# Nanobody designs against a Sphingomonas STAS/SEC14 domain-containing protein

The target was a STAS/SEC14 domain-containing protein from Sphingomonas.

Target sequence: MMPSLTAHGILVWINYWRRMESGTYDLQATCSGERIVATLAGFFSQSEVSAYASEAERLIRHGFARHRGYRMLIDVSDCAIQSQDVIEAFARHVAAVPRARRLAVVAGSAVARMQISRVLNRPGIELFDSLSDATAWLDTA

Starting nanobody, numbered sequentially along the chain: QVQLQESGGGLVQAGGSLRLSCAASGNIEKVGSVGWYRQAPGKEREFVAAILRSGPTRYADSVKGRFTISRDNAKNTVYLQMNSLKPEDTAVYYCASVNGQYWGQGTQVTVSS

Folding the sequences together gives this model.
Amino acid sequence: MMPSLTAHGILVWINYWRRMESGTYDLQATCSGERIVATLAGFFSQSEVSAYASEAERLIRHGFARHRGYRMLIDVSDCAIQSQDVIEAFARHVAAVPRARRLAVVAGSAVARMQISRVLNRPGIELFDSLSDATAWLDTA
Amino acid sequence: QVQLQESGGGLVQAGGSLRLSCAASGNIEKVGSVGWYRQAPGKEREFVAAILRSGPTRYADSVKGRFTISRDNAKNTVYLQMNSLKPEDTAVYYCASVNGQYWGQGTQVTVSS
């Protein structure tokens, strides 16, 4: 949505910098690939979702092949609220990879948790508002 | 509430260096991952660098090898060390929480040829 110009040629572009299009992520695999932790931040484009999904799938399939399962934590506490099509792209990725024994998702806002729960609501997936609670749940035998 | 304040901008010759600082105050526990962004006149704002709360850093291709982002948690400050500056680095530099909630007011960097 483009802002309109006002009288006297004043440009109103303020809303553009409230949205950041530099989604970033970090993926760490431990326990020989059985345990995966993802930290995501920012506002993702479709291409950024694809880059994340490709690397995550590689790690997931490696760990799954080695251990016949894996556990994963995804921390999105530093993410902006994502567009619906980006949320659906993440959900398609989760549906396309081998199912984790446990998938913890950490989101700091109730709005973010609600958005996520609409597309990721099945057994083995739990939403948390704190990293410590998510980590404890993930690591329960 | 969080307030972010940039400092360290100025005029520098091409090939020179500057260090930008982004000091956080207020409810700083909510700041998390921090990034630097820049905007030249008449151009869209672009990503420069980010440091995730977990520690890893990320850089735009145009600044890799020249810029370094770091964080001093004791001072609640994020730094952008800018080396080998080029005229195309001229812009207003903003620090912001990566989730877009908190933005600084910006600091001008001007690189003369």

All structures and binding effects described here came from computation, and none was measured.

## R58Y

Changing R58 to tyrosine in the binder's CDR2 was expected to reduce affinity. The arginine had rested against target T24 and hydrogen-bonded to the backbone of G23. The variant could not be placed reliably, so it was unclear whether the lost charge or the rigid ring mattered. The starting sequence remained the parent.

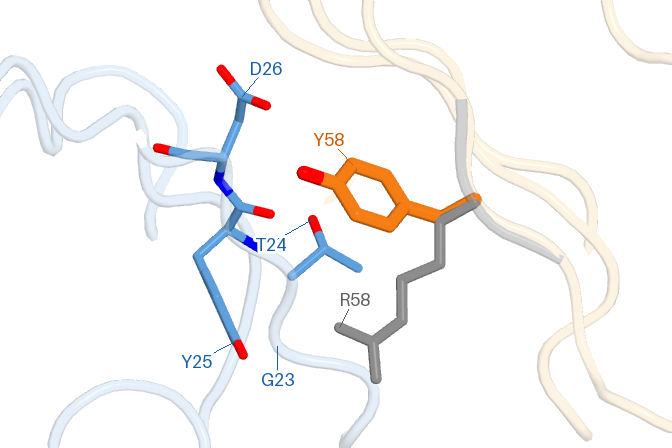
R58Y laid onto the earlier pose near target G23, T24, Y25 and D26, with the old side chain gray, the new one orange and target residues blue. Here and below, any dashes link polar atoms that lie close in one sampled model; the text follows the consensus of the predictions, so the two can differ.

## G32R

With G32R in CDR1, computed binding went down. The glycine had only grazed target D78. An arginine might in principle pair with that acid, but no dependable pose emerged to show what it did, and the change was dropped.

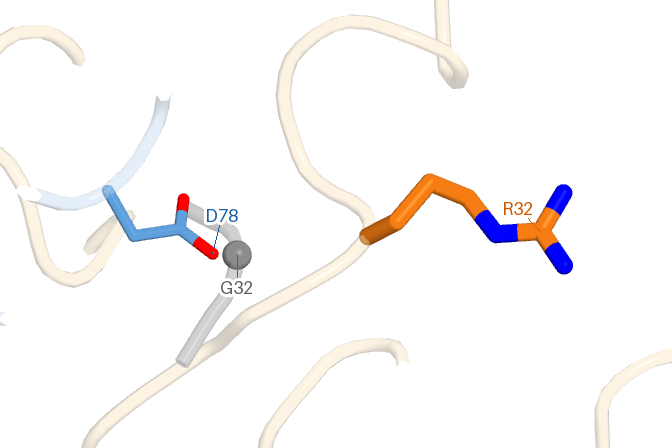
G32R beside target D78.

## P56S

The CDR2 change P56S was predicted to bind better. Proline had lain against target D26, and serine kept that contact while adding a hydrogen bond. A hydroxyl can donate to a carboxylate, which proline cannot, although an accompanying shift in pose may also have contributed. This design became the parent sequence.

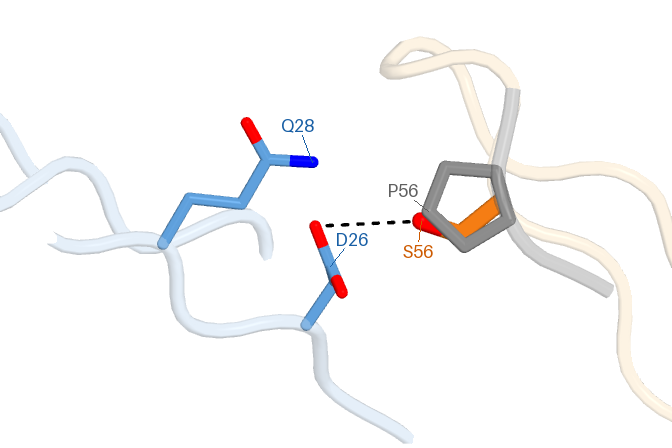
P56S with target D26 and Q28.

## G32S and N99S

Together, G32S in CDR1 and N99S in CDR3 had a strongly negative predicted effect. In the parent, binder G32 had skimmed target D78, and N99 had sat against D78 and C79. The variant's placement was too uncertain to read, and the loss could not be assigned to either serine. Neither was kept.

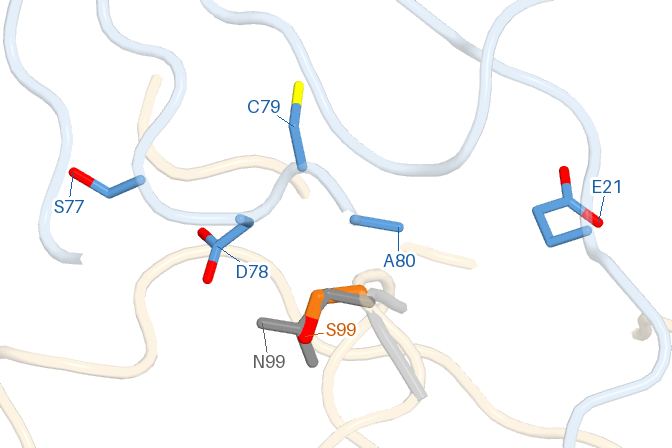
N99S near target E21, S77, D78, C79 and A80.

## R58N

R58N left computed binding about the same. In the parent's shifted pose, the arginine had formed a salt bridge with target D26 and a hydrogen bond to the Y25 backbone. The shorter asparagine hydrogen-bonded to target T24 instead, suggesting that the salt bridge was replaceable in this setting. The parent kept R58.

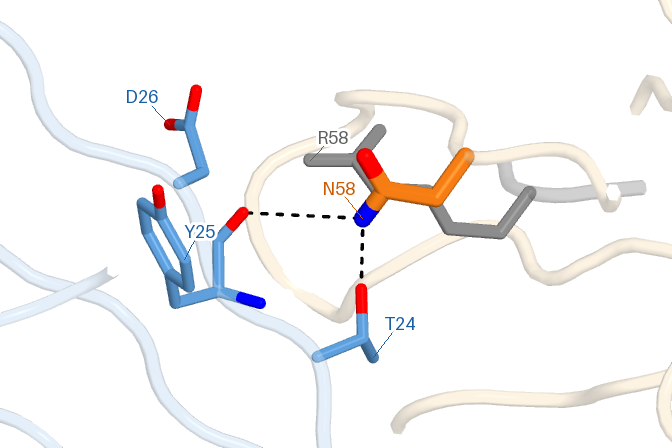
R58N alongside target T24, Y25 and D26.

## S54N

S54N, also in CDR2, was expected to enhance affinity. Serine had touched target T39, and asparagine held that contact while forming a hydrogen bond to D26. Binder S56 lost its own bond to D26, so the gain may have reflected a better-placed donor on the longer side chain. The new parent sequence carried P56S and S54N.

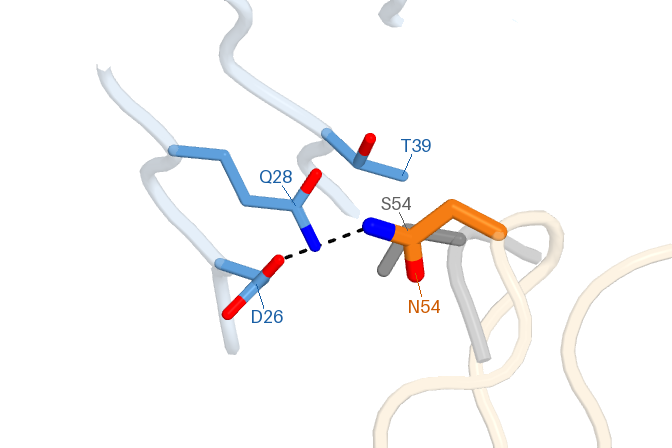
S54N among target D26, Q28 and T39.

## R53K

The design with R53K in CDR2 was predicted to bind worse. Arginine had lain along target D78 and formed a salt bridge with it. Lysine turned to other target residues, pairing with D75, hydrogen-bonding to S77 and touching T39. These contacts apparently did not make up for leaving D78, which may suit arginine's broad, flat charged group. R53 stayed.

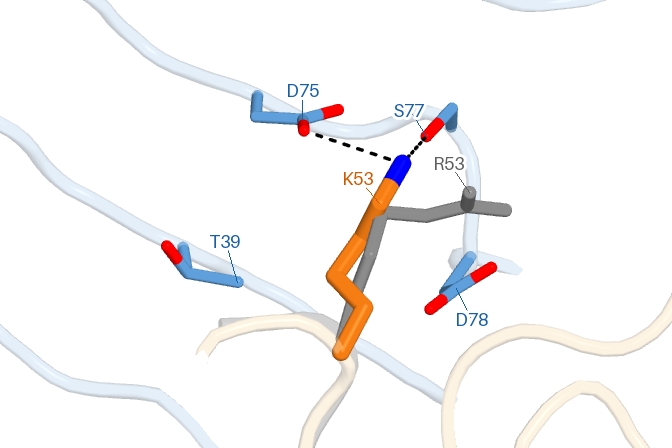
R53K with target T39, D75, S77 and D78.

## L52I

Computed binding fell with L52I in CDR2. Leucine had contacted target Y25 and D26, whereas isoleucine met T24, Y25, T39 and A41. Binder S56 also regained its hydrogen bond to D26, and N99 reached target A80. These wider contacts did not explain the decline, though branching close to the backbone may have fitted the loop poorly. Leucine was retained.

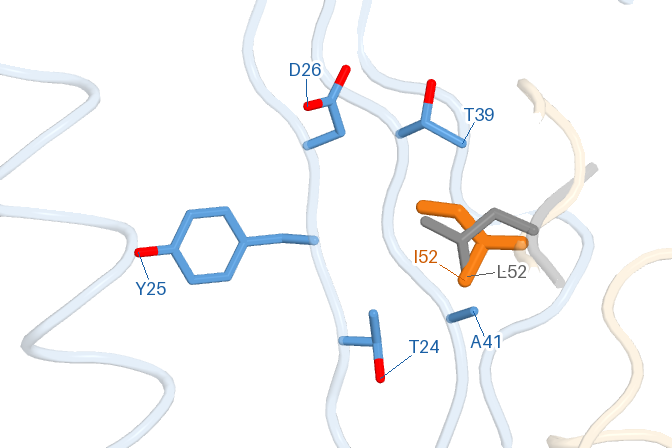
L52I near target T24, Y25, D26, T39 and A41.

## S56P

Restoring proline through S56P was expected to reduce affinity sharply. Both residues touched target D26. In the framework, binder R45 left target W17 for Y16, where it gained a backbone hydrogen bond, and binder E44 also met Y16. Since S56 had no hydrogen bond to D26 in this parent, the cost may have come from proline's constraint on the loop. Serine stayed.

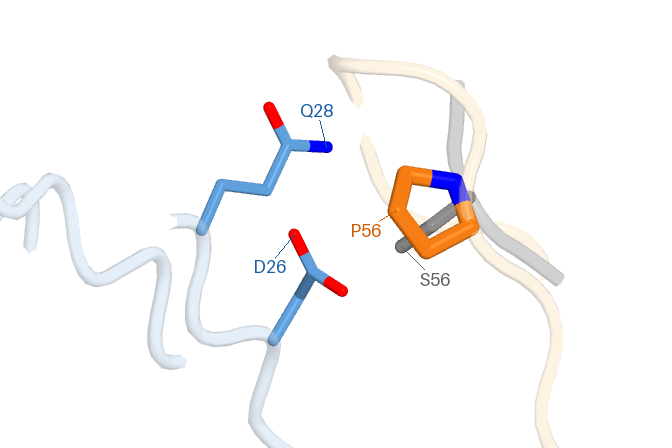
S56P beside target D26 and Q28.

## S56G

The predicted effect of S56G was negative. Glycine kept only a faint contact with target D26, although binder R45 gained contact with target Y16 and binder L52 with T24 and T39. Serine's advantage over both glycine and proline suggested that a small polar side chain suited this spot, and the parent was unchanged.

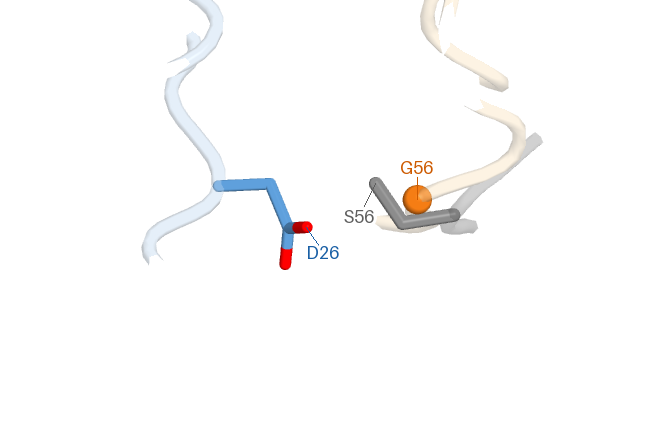
S56G next to target D26.

## R58S and S97R

Combining R58S in CDR2 with S97R in CDR3 lowered computed binding. Position 58 exchanged its D26 salt bridge and Y25 backbone bond for a hydrogen bond to target T24. Position 97, previously just brushing target W17, formed a salt bridge with D78, and binder S56 bonded to D26 again. The two changes could not be judged separately, and both were discarded.

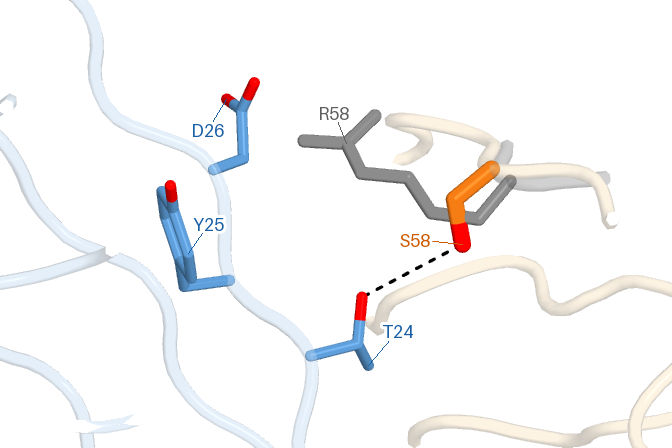
R58S with target T24, Y25 and D26.

## N99T

With N99T in CDR3, the nanobody was predicted to bind much worse. Asparagine had rested against target C79, while threonine contacted D78 instead. So small a move hardly accounted for the size of the loss, but the shorter, branched side chain may have fitted this target loop badly. N99 was kept.

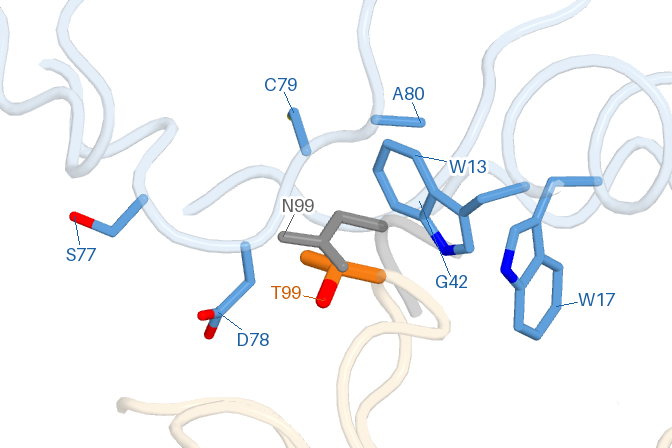
N99T near target W13, W17, G42, S77, D78, C79 and A80.

## V31N

V31N in CDR1 was expected to reduce affinity. Valine had made marginal contact with target D78, and asparagine found no lasting partner. The pose shifted, with binder R45 losing target W17 and binder L52 gaining T24. Valine may therefore have helped indirectly by shaping CDR1, and it remained in the parent.

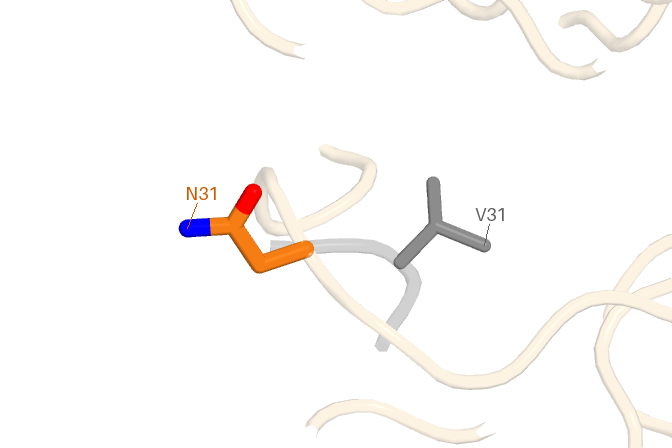
V31N with the old binder laid onto the new pose and no target residue close enough to be drawn.

## R58K and G100F

Computed binding went up when R58K in CDR2 was paired with G100F in CDR3. Lysine preserved the hydrogen bond to the target's Y25 backbone but gave up the salt bridge and packing with D26. Where glycine had scarcely reached target W17, phenylalanine nestled against W17, M20, S22 and F43. Binder R45 also gained contact with target Y16, S56 bonded to D26, and N99 reached A80.

Burying a ring against this largely hydrophobic patch was a plausible source of the gain, but neither change was tested alone. Both entered the parent sequence.

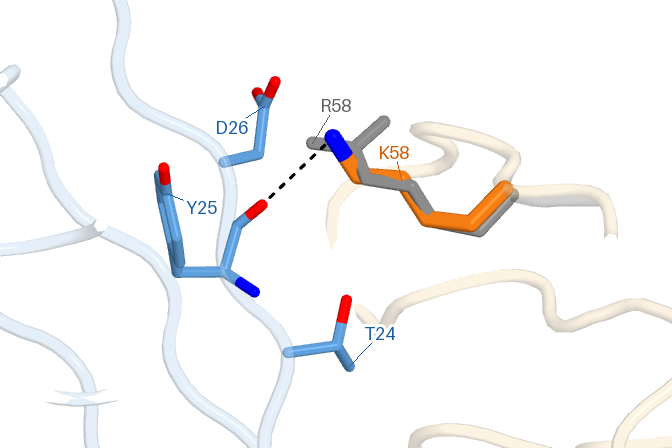
R58K alongside target T24, Y25 and D26.

## K58N

K58N had a negative predicted effect. Asparagine again bonded to target T24, replacing lysine's bond to the Y25 backbone. Binder S56 lost its hydrogen bond to D26, and F100 lost contact with target F43. Because asparagine had matched arginine in an earlier parent, the preference at position 58 seemed to depend on the rest of the interface. Lysine stayed.

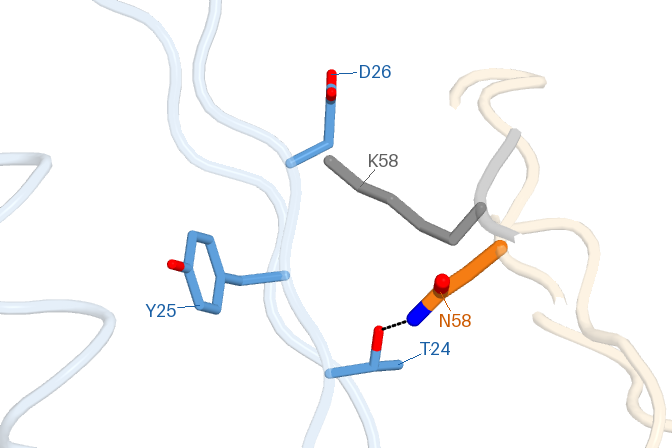
K58N with target T24, Y25 and D26.

## G32F and N54M

The design carrying G32F in CDR1 and N54M in CDR2 was predicted to bind far worse. Phenylalanine made no stable target contact where glycine had grazed D78. Methionine lost asparagine's hydrogen bonds to target D26 and T39 and only brushed D26.

The pose shifted, bringing binder F47 against target M20 and S22 and into a backbone hydrogen bond with R19. Meanwhile, binder S33 lost its backbone bond to D78, R45 left Y16, and L52 left Y25. Either change could have displaced the binder, and neither was kept.

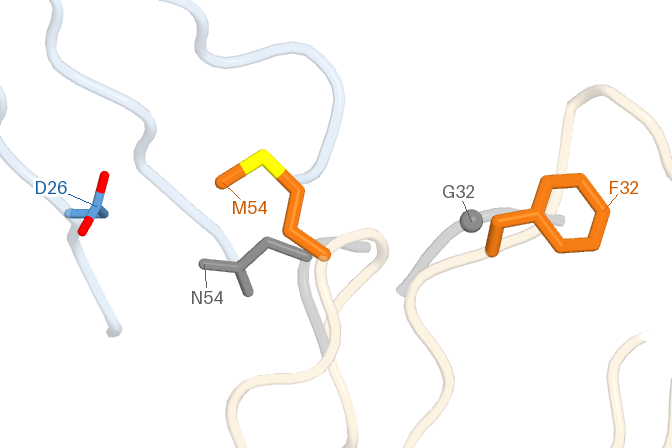
N54M and G32F with target D26, the old binder laid onto the new pose.

## The final design

The best design carried S54N, P56S, R58K and G100F. It was predicted to bind far better than the starting nanobody, with moderate confidence in the modelled interface.

Final sequence: QVQLQESGGGLVQAGGSLRLSCAASGNIEKVGSVGWYRQAPGKEREFVAAILRNGSTKYADSVKGRFTISRDNAKNTVYLQMNSLKPEDTAVYYCASVNFQYWGQGTQVTVSS

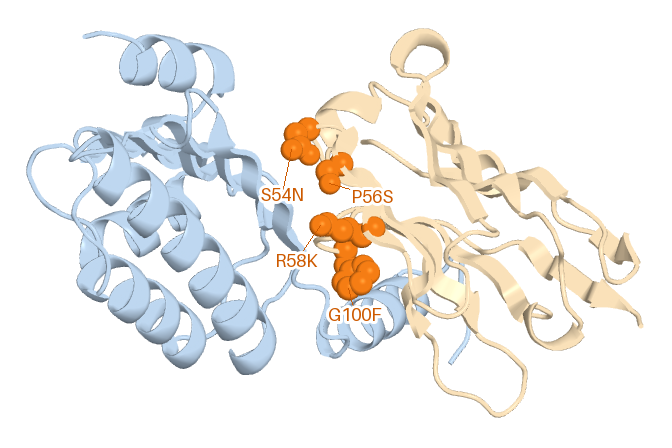
The final complex, with the target pale blue, the binder pale orange and side chains that differ from the start shown as orange spheres.

## What the predictions favored

Along the target strands, the predictions favored compact hydrogen-bond donors: binder N54 for D26 and T39, and S56 for D26. Binder L52 lay against target Y25, while K58 reached its backbone. A salt bridge from position 58 appeared dispensable.

Around target D78, they favored arginine at binder position 53 and asparagine at 99, which also touched A80. Binder S33 hydrogen-bonded to D78 and V98 contacted A41, though neither was varied.

The target's helical face and nearby loops took large side chains with nonpolar surface. Binder F100, introduced together with K58, covered W17, M20, S22 and F43. The unvaried framework residues Y37, R45, Y94 and W103 collectively met target I10, W13, Y16, W17 and M20, and binder Q39 and R45 hydrogen-bonded to Y16.

The predictions argued against proline or glycine at binder position 56, tyrosine at 58, and the seemingly mild changes L52I, R53K and N99T. V31N also fared worse, as did every design replacing G32, although only G32R was tested alone. Extra contacts or a new salt bridge did not by themselves ensure better computed binding.